Client: My target is a DUF4440 domain-containing protein: MPESSDLDLVLALERELQAPACRSDAARLEELLAPEFTEFGASGQVWSRTEIIAELAGEDEGVIEVHDLEARGVGDDVVLVLWRSRMADRQALRSSLWHREPSGWRLVHHQGTPTG

My starting nanobody is: QVQLQESGGGSVQAGGSLKLSCAASGRLFSKYPIGWFRQAPGQDREFVATITGEGDTKYADSVKGRFTISRDNAKNTGYLQMNSLKPEDTAVYYCAAGIVGPLGSLEEKIYWGQGTQVTVSS

The predicted pose of the binder on its target:
């Protein structure tokens, strides 16, 4: 099972993904997203790593608020992160699955579920 | 980012058919749901039909069975086949593409075309 320090690291990586500096940095996104990464998007779309990097390059997103961020070890090399995103009057429940790889922790899957 | 241009509008007699096209430019067209909306003079813009990137469709009750929405992702084009047209279908028809971005984004981006006039005479 992941150590407490692994959970703290993964939480920091999840927060980094929401920062404009990271979202506009394709090289950093390639380091953090696994090659097999998929997302079930809040609008019901399925996104691949390549598609996410391309979409974020043109992004003009406002501040994404990160709330209730929590990490759980769910396997020897697997961490589940749960949180709630807020932007203006909208919010969504979020889940992220991180896997430990030789190069570091990488995001394998993300899902957003709109609330409202 | 995404630009939309409608074509195929015109005048037809009641019972006739028209096929509208929505040509899109921009990256990742296949990720965007495409919608058709219409606006008659003095009315609010109303929903007509939508198709997801994966091909799932939804229609307004007033057009079910008469209109068919489709898309050709290789050509970055959406279509609205309108059959059995009625004078009540007279409106400016707008194509729209909208999506909520990935990885924590909550902002819906909606892109609209300039519209094409459809006139159905009795």
């Amino acid at each position: 099972m992941p150590e407490s320090s692994d959970l703290d690291l993964v939480l920091a990586l999840e927060r980094e993904l929401q920062a404009p500096a990271c979202r506009s940095d394709a090289a950093r996104l390639e380091e953090l997203l696994a090659p097999e990464f998929t997302e079930f998007g809040a609008s019901g779309q399925v996104w691949s790593r390549t598609e996410i990097i391309a979409e974020l390059a043109g992004e003009d997103e406002g501040v994404i608020e990160v709330h209730d961020l929590e990490a759980r070890g769910v396997g020897d090399d697997v961490v589940l992160v749960l949180w709630r995103s807020r932007m203006a009057d909208r919010q969504a429940l979020r889940s992220s699955l991180w896997h430990r790889e030789p190069s570091g922790w990488r995001l394998v899957h993300h899902q957003g579920t709109p609330t409202g | 980012q995404v630009q939309l241009q409608e074509s195929g509008g015109g005048s037809v007699q009641a019972g006739g058919s028209l096929k509208l096209s929505c040509a899109a430019s921009g990256r990742l067209f296949s990720k965007y749901p495409i919608g058709w909306f219409r606006q008659a003079p003095g009315q609010d813009r109303e929903f007509v039909a939508t198709i997801t990137g994966e091909g799932d469709t939804k229609y307004a009750d007033s057009v079910k069975g008469r209109f068919t929405i489709s898309r050709d992702n290789a050509k970055n084009t959406g279509y609205l086949q309108m059959n059995s047209l009625k004078p009540e279908d007279t409106a400016v028809y707008y194509c729209a593409a909208g999506i909520v971005g990935p990885l924590g984004s909550l902002e819906e981006k909606i892109y609209w075309g300039q519209g094409t006039q459809v006139t159905v005479s009795s």

Where does it sit?

Consultant: Its CDR3 loop lies between target helices, including Arg23 and Ile52, and strands, including Trp47 and Arg94. CDR1 meets an acidic target helix at Glu51 and Glu55. All structures and outcomes here are computed predictions, plausible but untested.

Numbering is sequential along each chain. Edited residues are always the binder's, their contacts are the target's, and "the parent" is the best design so far.

Client: What comes of alanine in place of Val100, glutamine in place of Leu103 and alanine in place of Ser105?

Consultant: All lie in CDR3. Val100 touches Ser43, and Ser105 hydrogen-bonds to Glu61 and Arg94. Leu103 rests against Ile52 and His110, its backbone bonding to Arg23 and Glu39. Predicted binding is weaker. No reliable pose emerges, perhaps because nonpolar contact is lost.

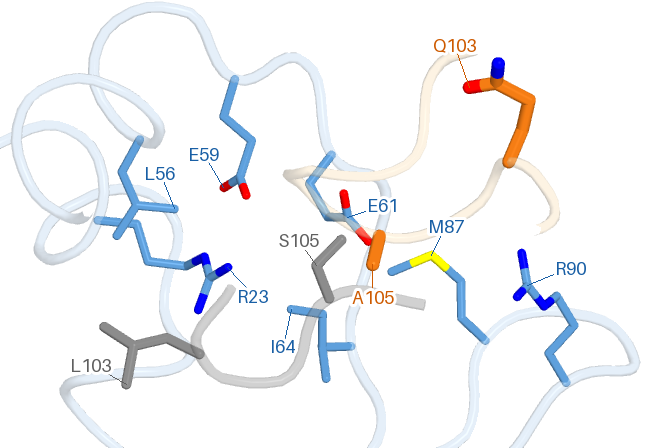
Gln103 and Ala105 overlaid on the parent's pose near target Arg23 and Glu61, with old side chains gray, new ones orange and target residues blue. Only one of the repeated predictions is pictured each time, with dashes for its possible hydrogen bonds; the description keeps to bonds found in a majority of the models.

Client: And histidine in place of Leu103, glutamate in place of Ser105 and glutamine in place of Leu106?

Consultant: Leu106, also in CDR3, lies across Ser85 to Met87, Arg90 and Gln91. Predicted affinity falls. The placement is uncertain, but both leucines turn polar, and Glu105 may repel the target's Glu61.

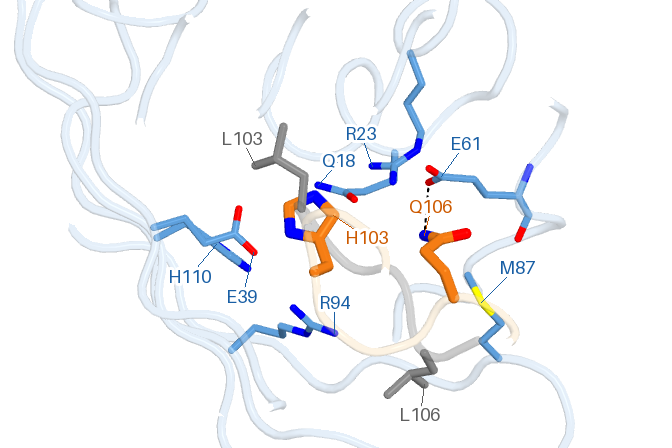
His103 and Gln106, with target Arg23, Met87 and His110.

Client: Tryptophan in place of Tyr32, valine in place of Leu103 and alanine in place of Ser105?

Consultant: Tyr32, in CDR1, grazes Glu55. This round gives weaker predicted binding and no settled pose. Valine may be too short to reach where leucine does.

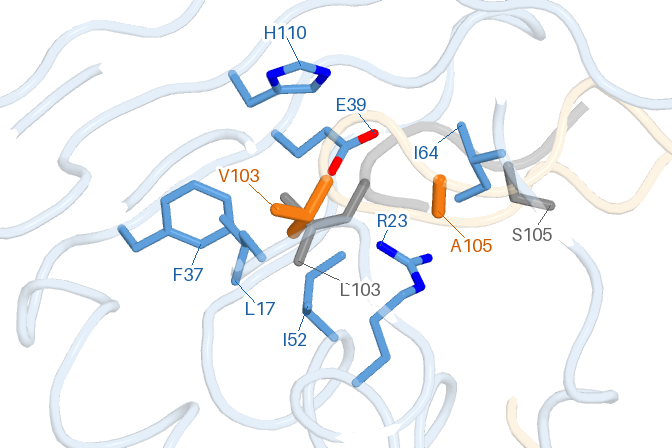
Val103 and Ala105, with target Ile52 and His110.

Client: What about methionine in place of Ile34, tryptophan in place of Leu103 and aspartate in place of Glu107?

Consultant: CDR1's Ile34 has no lasting contact, while CDR3's Glu107 sits near the like-charged Glu61. Predicted affinity falls, and the pose is unresolved. Tryptophan may crowd the site, and aspartate keeps the negative charge.

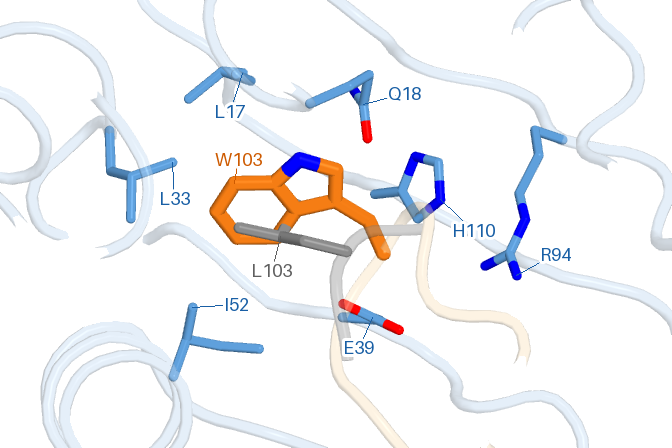
Trp103 among target Glu39, Ile52 and His110.

Client: Tyrosine in place of Gly101, tryptophan in place of Leu103 and aspartate in place of Glu108?

Consultant: In CDR3, Gly101 touches nothing consistently and Glu108 brushes Arg90. Binding is predicted to be weaker. No clear pose forms; two added aromatic side chains may overfill the site.

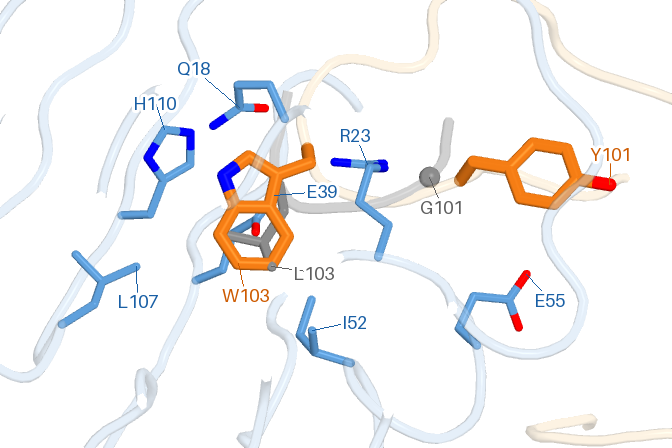
Trp103 and Tyr101, with target Arg23, Ile52 and Glu55.

Client: And glutamine in place of Lys31, tyrosine in place of Leu106 and aspartate in place of Glu108?

Consultant: CDR1's Lys31 forms a salt bridge with Glu51 and bonds to Val46's backbone. Predicted affinity falls, with no dependable pose. The lost charge or the bulkier residue against the target's strands could be responsible.

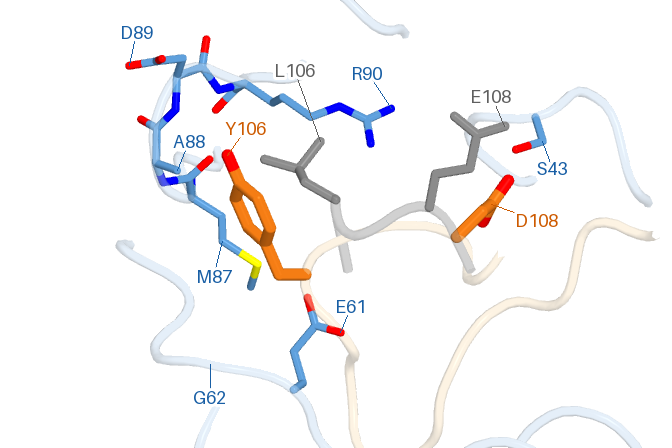
Tyr106 and Asp108 overlaid on the parent's pose near target Met87 and Arg90.

Client: Serine in place of Asp56, asparagine in place of Gly101 and lysine in place of Glu107?

Consultant: Asp56, in CDR2, lacks a steady partner, as does Gly101; Glu107 faces Glu61. Predicted binding is stronger, and all three edits enter the parent. Lys107 bonds to Asp60's backbone and lies against Glu61 and Met87. Ser56 and Asn101 make no lasting contact, and the binder's Ile99 loosens from Gln45. Reversing a charge beside the target's acidic loop probably helps, though no edit is isolated.

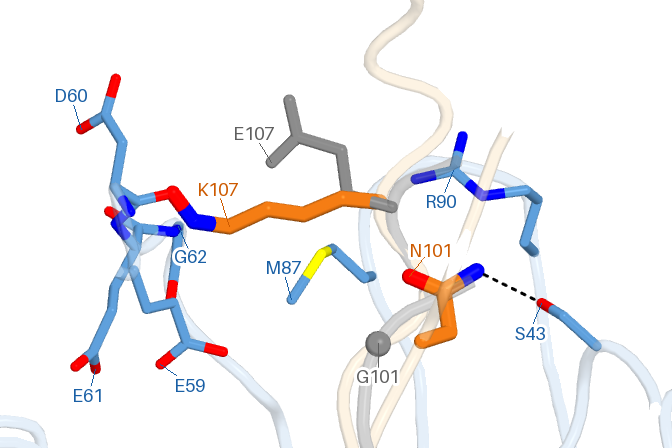
Lys107 and Asn101, with target Asp60, Glu61 and Met87.

Client: How about valine in place of Arg27, isoleucine in place of Pro102 and tryptophan in place of Gly104?

Consultant: CDR1's Arg27 touches Ala54. In CDR3, Pro102 nestles among Trp47, Ile52, Glu55 and Leu56, and Gly104's backbone bonds to Arg94. Predicted affinity falls sharply, leaving no trustworthy pose. Rigid proline and flexible glycine may together shape the loop's turn.

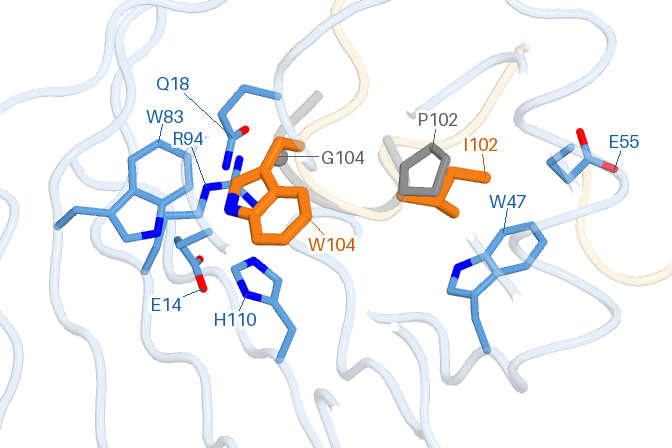
Trp104 and Ile102, with target Trp47 and Arg94.

Client: Threonine in place of Pro33, leucine in place of Ile99 and valine in place of Glu108?

Consultant: CDR1's Pro33 and CDR3's Ile99 only skim Gln45; Glu108 now forms a salt bridge with Arg90. Predicted affinity rises greatly, making this the parent. Leu99 settles against Trp47 and Glu55, Thr33 has no steady contact, and Val108 hardly reaches Arg90. Leucine's branching may suit the target's tryptophan ring better, although the other edits could contribute.

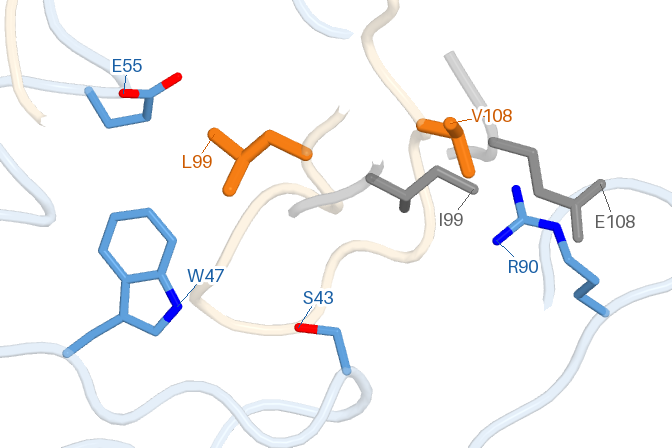
Leu99 and Val108, with target Trp47, Glu55 and Arg90.

Client: And phenylalanine in place of Tyr32, proline in place of Leu99 and serine in place of Asn101?

Consultant: In this parent, Tyr32 hydrogen-bonds to Glu55, and Asn101 to Glu59 and Glu61. Predicted binding is much weaker, with the placement unclear. Phenylalanine lacks the bonding hydroxyl, serine may fall short, and proline may kink the loop.

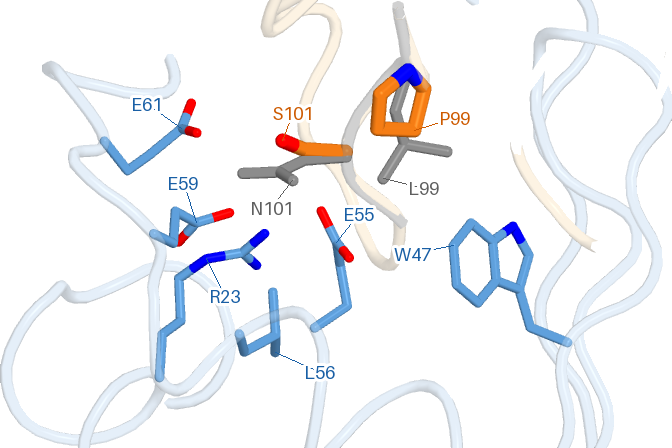
Ser101 and Pro99, with target Trp47, Glu59 and Glu61.

Client: Lysine in place of both Leu28 and Asn101, with tyrosine in place of Ser105?

Consultant: CDR1's Leu28 leans on Glu51 and Glu55; the other two bond to Glu61. Predicted affinity falls steeply. Lys28 pairs with Glu51, Lys101 with Glu59, and Tyr105 reaches Ile64 and Met87. However, the bonds to Glu61 vanish and the binder's Lys107 loses its salt bridge to Glu59, so the lysines may compete.

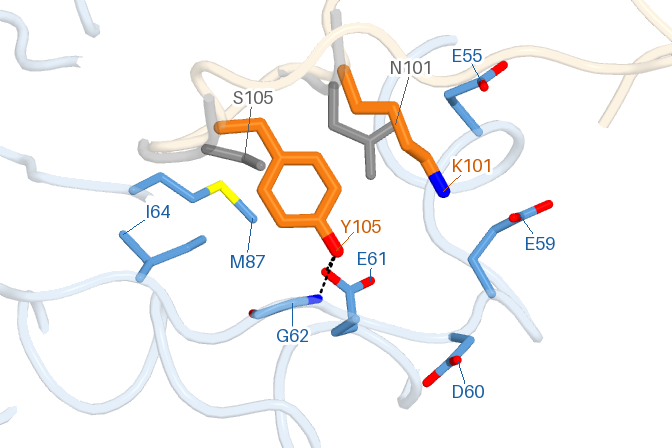
Tyr105 and Lys101, with target Glu59, Glu61 and Ile64.

Client: What of isoleucine in place of both Arg27 and Leu103, with tryptophan in place of Lys109?

Consultant: Arg27 bonds to Ala54's backbone, Leu103 now touches Ile52 and Leu56, and CDR3's Lys109 pairs with Glu55 and Glu59. Much weaker binding is predicted, without a reliable pose. Lost salt bridges or isoleucine's different shape could explain it.

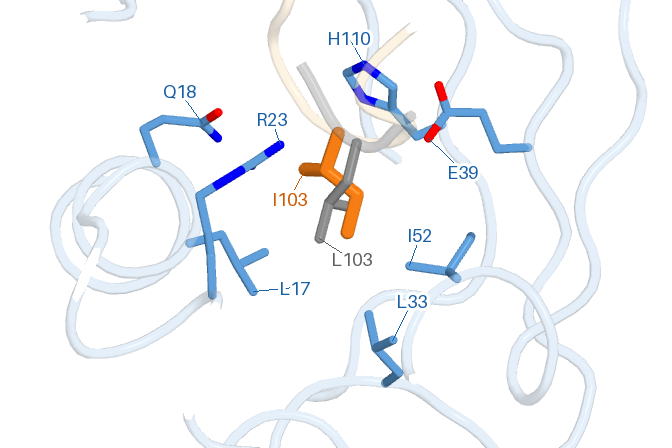
Ile103 among target Arg23, Glu39 and Ile52.

Client: Tyrosine in place of Lys31, with valine in place of both Gly104 and Lys107?

Consultant: Lys31 pairs with Glu51, Lys107 with Glu59, and Gly104 bonds to Arg94. Predicted affinity falls a long way. The pose is unresolved; plausibly, two useful charges disappear while valine strains the turn.

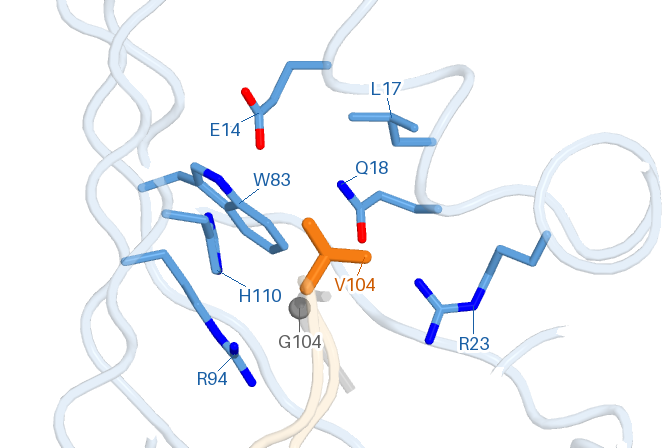
Val104, with target Trp83 and Arg94.

Client: And asparagine in place of Leu28, with isoleucine in place of both Tyr32 and Val100?

Consultant: Leu28 and Tyr32 both meet Glu55, and Val100 touches Ser43. Predicted binding is weaker. Asn28 touches Trp47 and bonds to Glu55 and Glu51's backbone, Ile32 merely grazes Gln45, and Ile100 stays on Ser43. The new bonds apparently don't repay the loss of leucine's packing and tyrosine's hydroxyl.

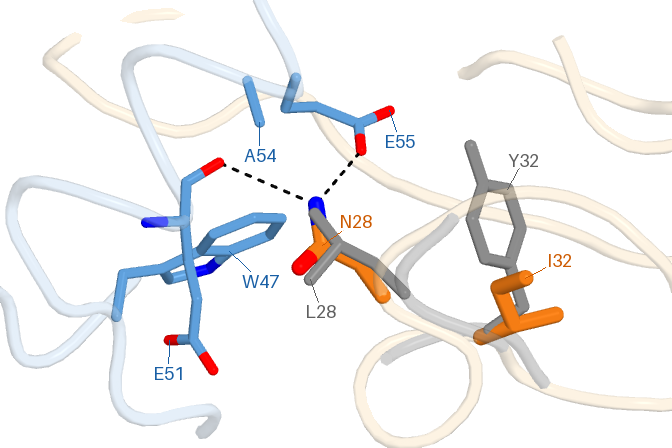
Asn28 and Ile32, with target Trp47, Glu51 and Glu55.

Client: Glutamine in place of Gly104, tyrosine in place of Ser105 and histidine in place of Lys107?

Consultant: The originals hold Arg94, Glu61 and Glu59. There is a large fall in predicted affinity, and no convincing pose. Tyr105 permits a pose in an earlier round, so suspicion leans toward losing the glycine or the charge.

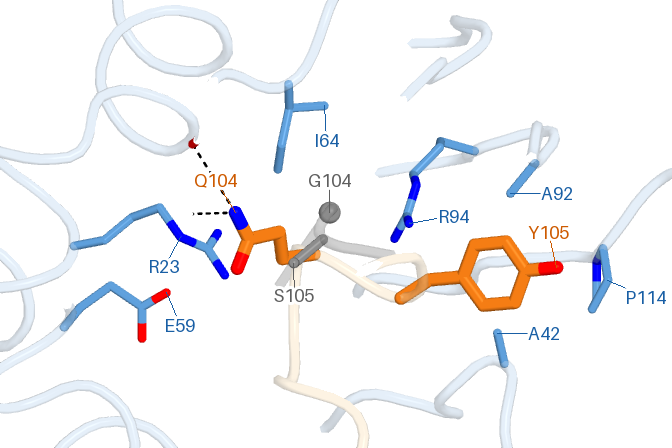
Tyr105 and Gln104, with target Glu61 and Arg94.

Client: How about histidine in place of Leu28, tryptophan in place of Tyr32 and phenylalanine in place of Leu99?

Consultant: All three originals contact Glu55. Predicted binding is far weaker. His28 bonds to Glu51, Phe99 keeps leucine's partners, and Trp32 loses steady contact. The binder's Arg27 gains a salt bridge to Glu55, while Lys109 stops resting against Glu59. These mixed changes don't readily explain so large a drop.

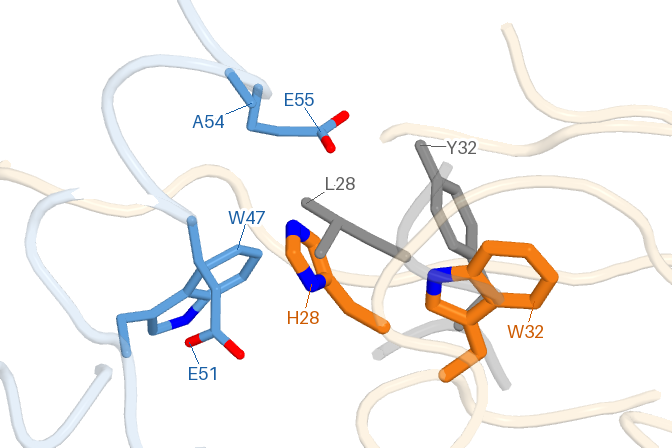
His28 and Trp32, with target Glu51 and Glu55.

Client: Arginine in place of Leu28, phenylalanine in place of Leu103 and valine in place of Ser105?

Consultant: Both leucines lie against the target helix spanning Glu51 to Leu56, and Ser105 bonds to Glu61. Predicted affinity falls heavily, with no firm placement. Phenylalanine may fit poorly, and valine has no hydroxyl to offer.

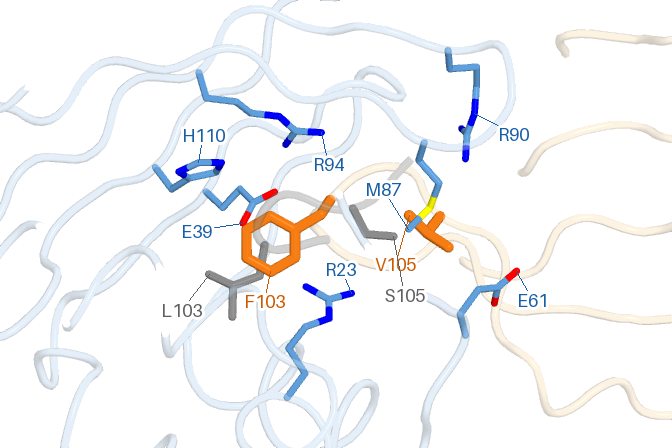
Phe103 and Val105, with target Glu61 and His110.

Client: And isoleucine in place of Tyr32, serine in place of Leu103 and aspartate in place of Leu106?

Consultant: Their partners include Glu55, Ile52 and Met87, respectively. Binding is predicted to be much weaker. No pose stands out, probably because small polar side chains cannot replace the leucines' nonpolar surface.

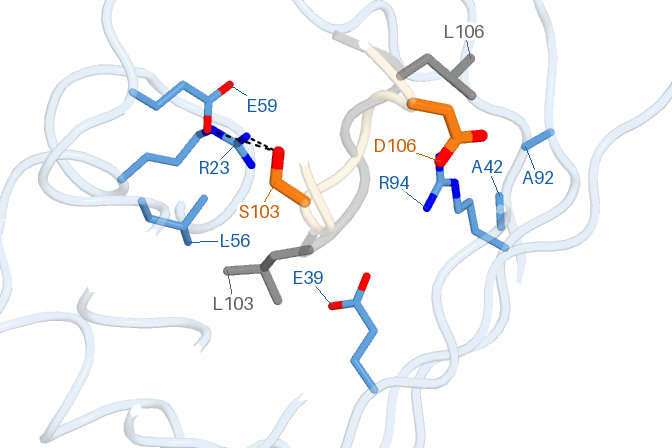
Ser103 and Asp106, with target Leu56, Ala92 and Arg94.

Client: Tryptophan in place of Leu103, proline in place of Leu106 and glutamine in place of Lys109?

Consultant: Leu103 touches Ile52, Leu106's backbone bonds to Arg90, and Lys109 pairs with Glu55 and Glu59. Predicted affinity falls sharply, and the pose is uncertain. Added bulk, proline's missing backbone hydrogen and the lost charge could each contribute.

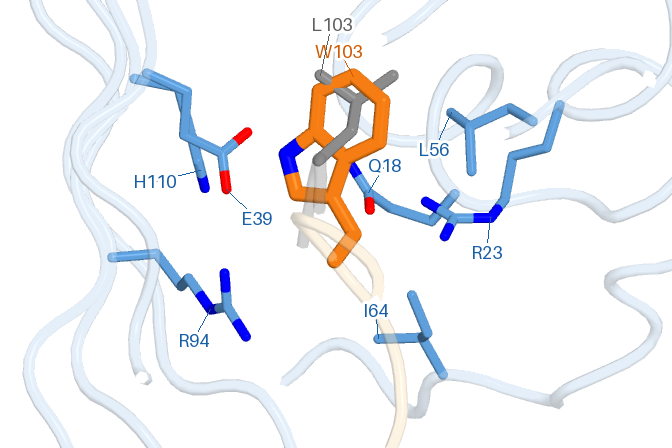
Trp103 among target Arg23, Leu56 and His110.

Client: Which design is best overall?

Consultant: The parent from round nine: QVQLQESGGGSVQAGGSLKLSCAASGRLFSKYTIGWFRQAPGQDREFVATITGEGSTKYADSVKGRFTISRDNAKNTGYLQMNSLKPEDTAVYYCAAGLVNPLGSLKVKIYWGQGTQVTVSS

It carries Thr33, Ser56, Leu99, Asn101, Lys107 and Val108. Its predicted binding is far stronger than the starting design's, with moderate confidence in the interface.

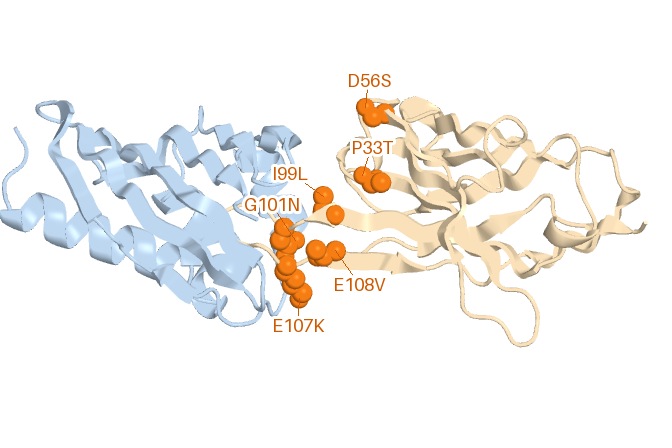
The final complex, with the target pale blue, the binder pale orange and changed side chains as orange spheres.

Client: So what does this target want?

Consultant: The edits come in groups, so individual preferences are inferred. The predictions favor a CDR3 tip of Pro102, Leu103 and Gly104, whose backbone bonds to the target's Arg23, Glu39 and Arg94. They also favor medium-sized nonpolar side chains: Leu99 on Trp47, Leu103 on Ile52 and Leu56, and Leu106 around Met87.

The target's acidic stretch from Glu51 to Glu61 appears to suit binder lysines at 31, 107 and 109, hydrogen bonds from Tyr32, Asn101 and Ser105, and packing from Leu28.

Avoid negative charge near the target's Glu61, but don't assume more lysines will help. Above all, avoid disturbing the binder's Leu103, Gly104 or Leu106: every round that changes one gives weaker predicted binding and no reliable pose.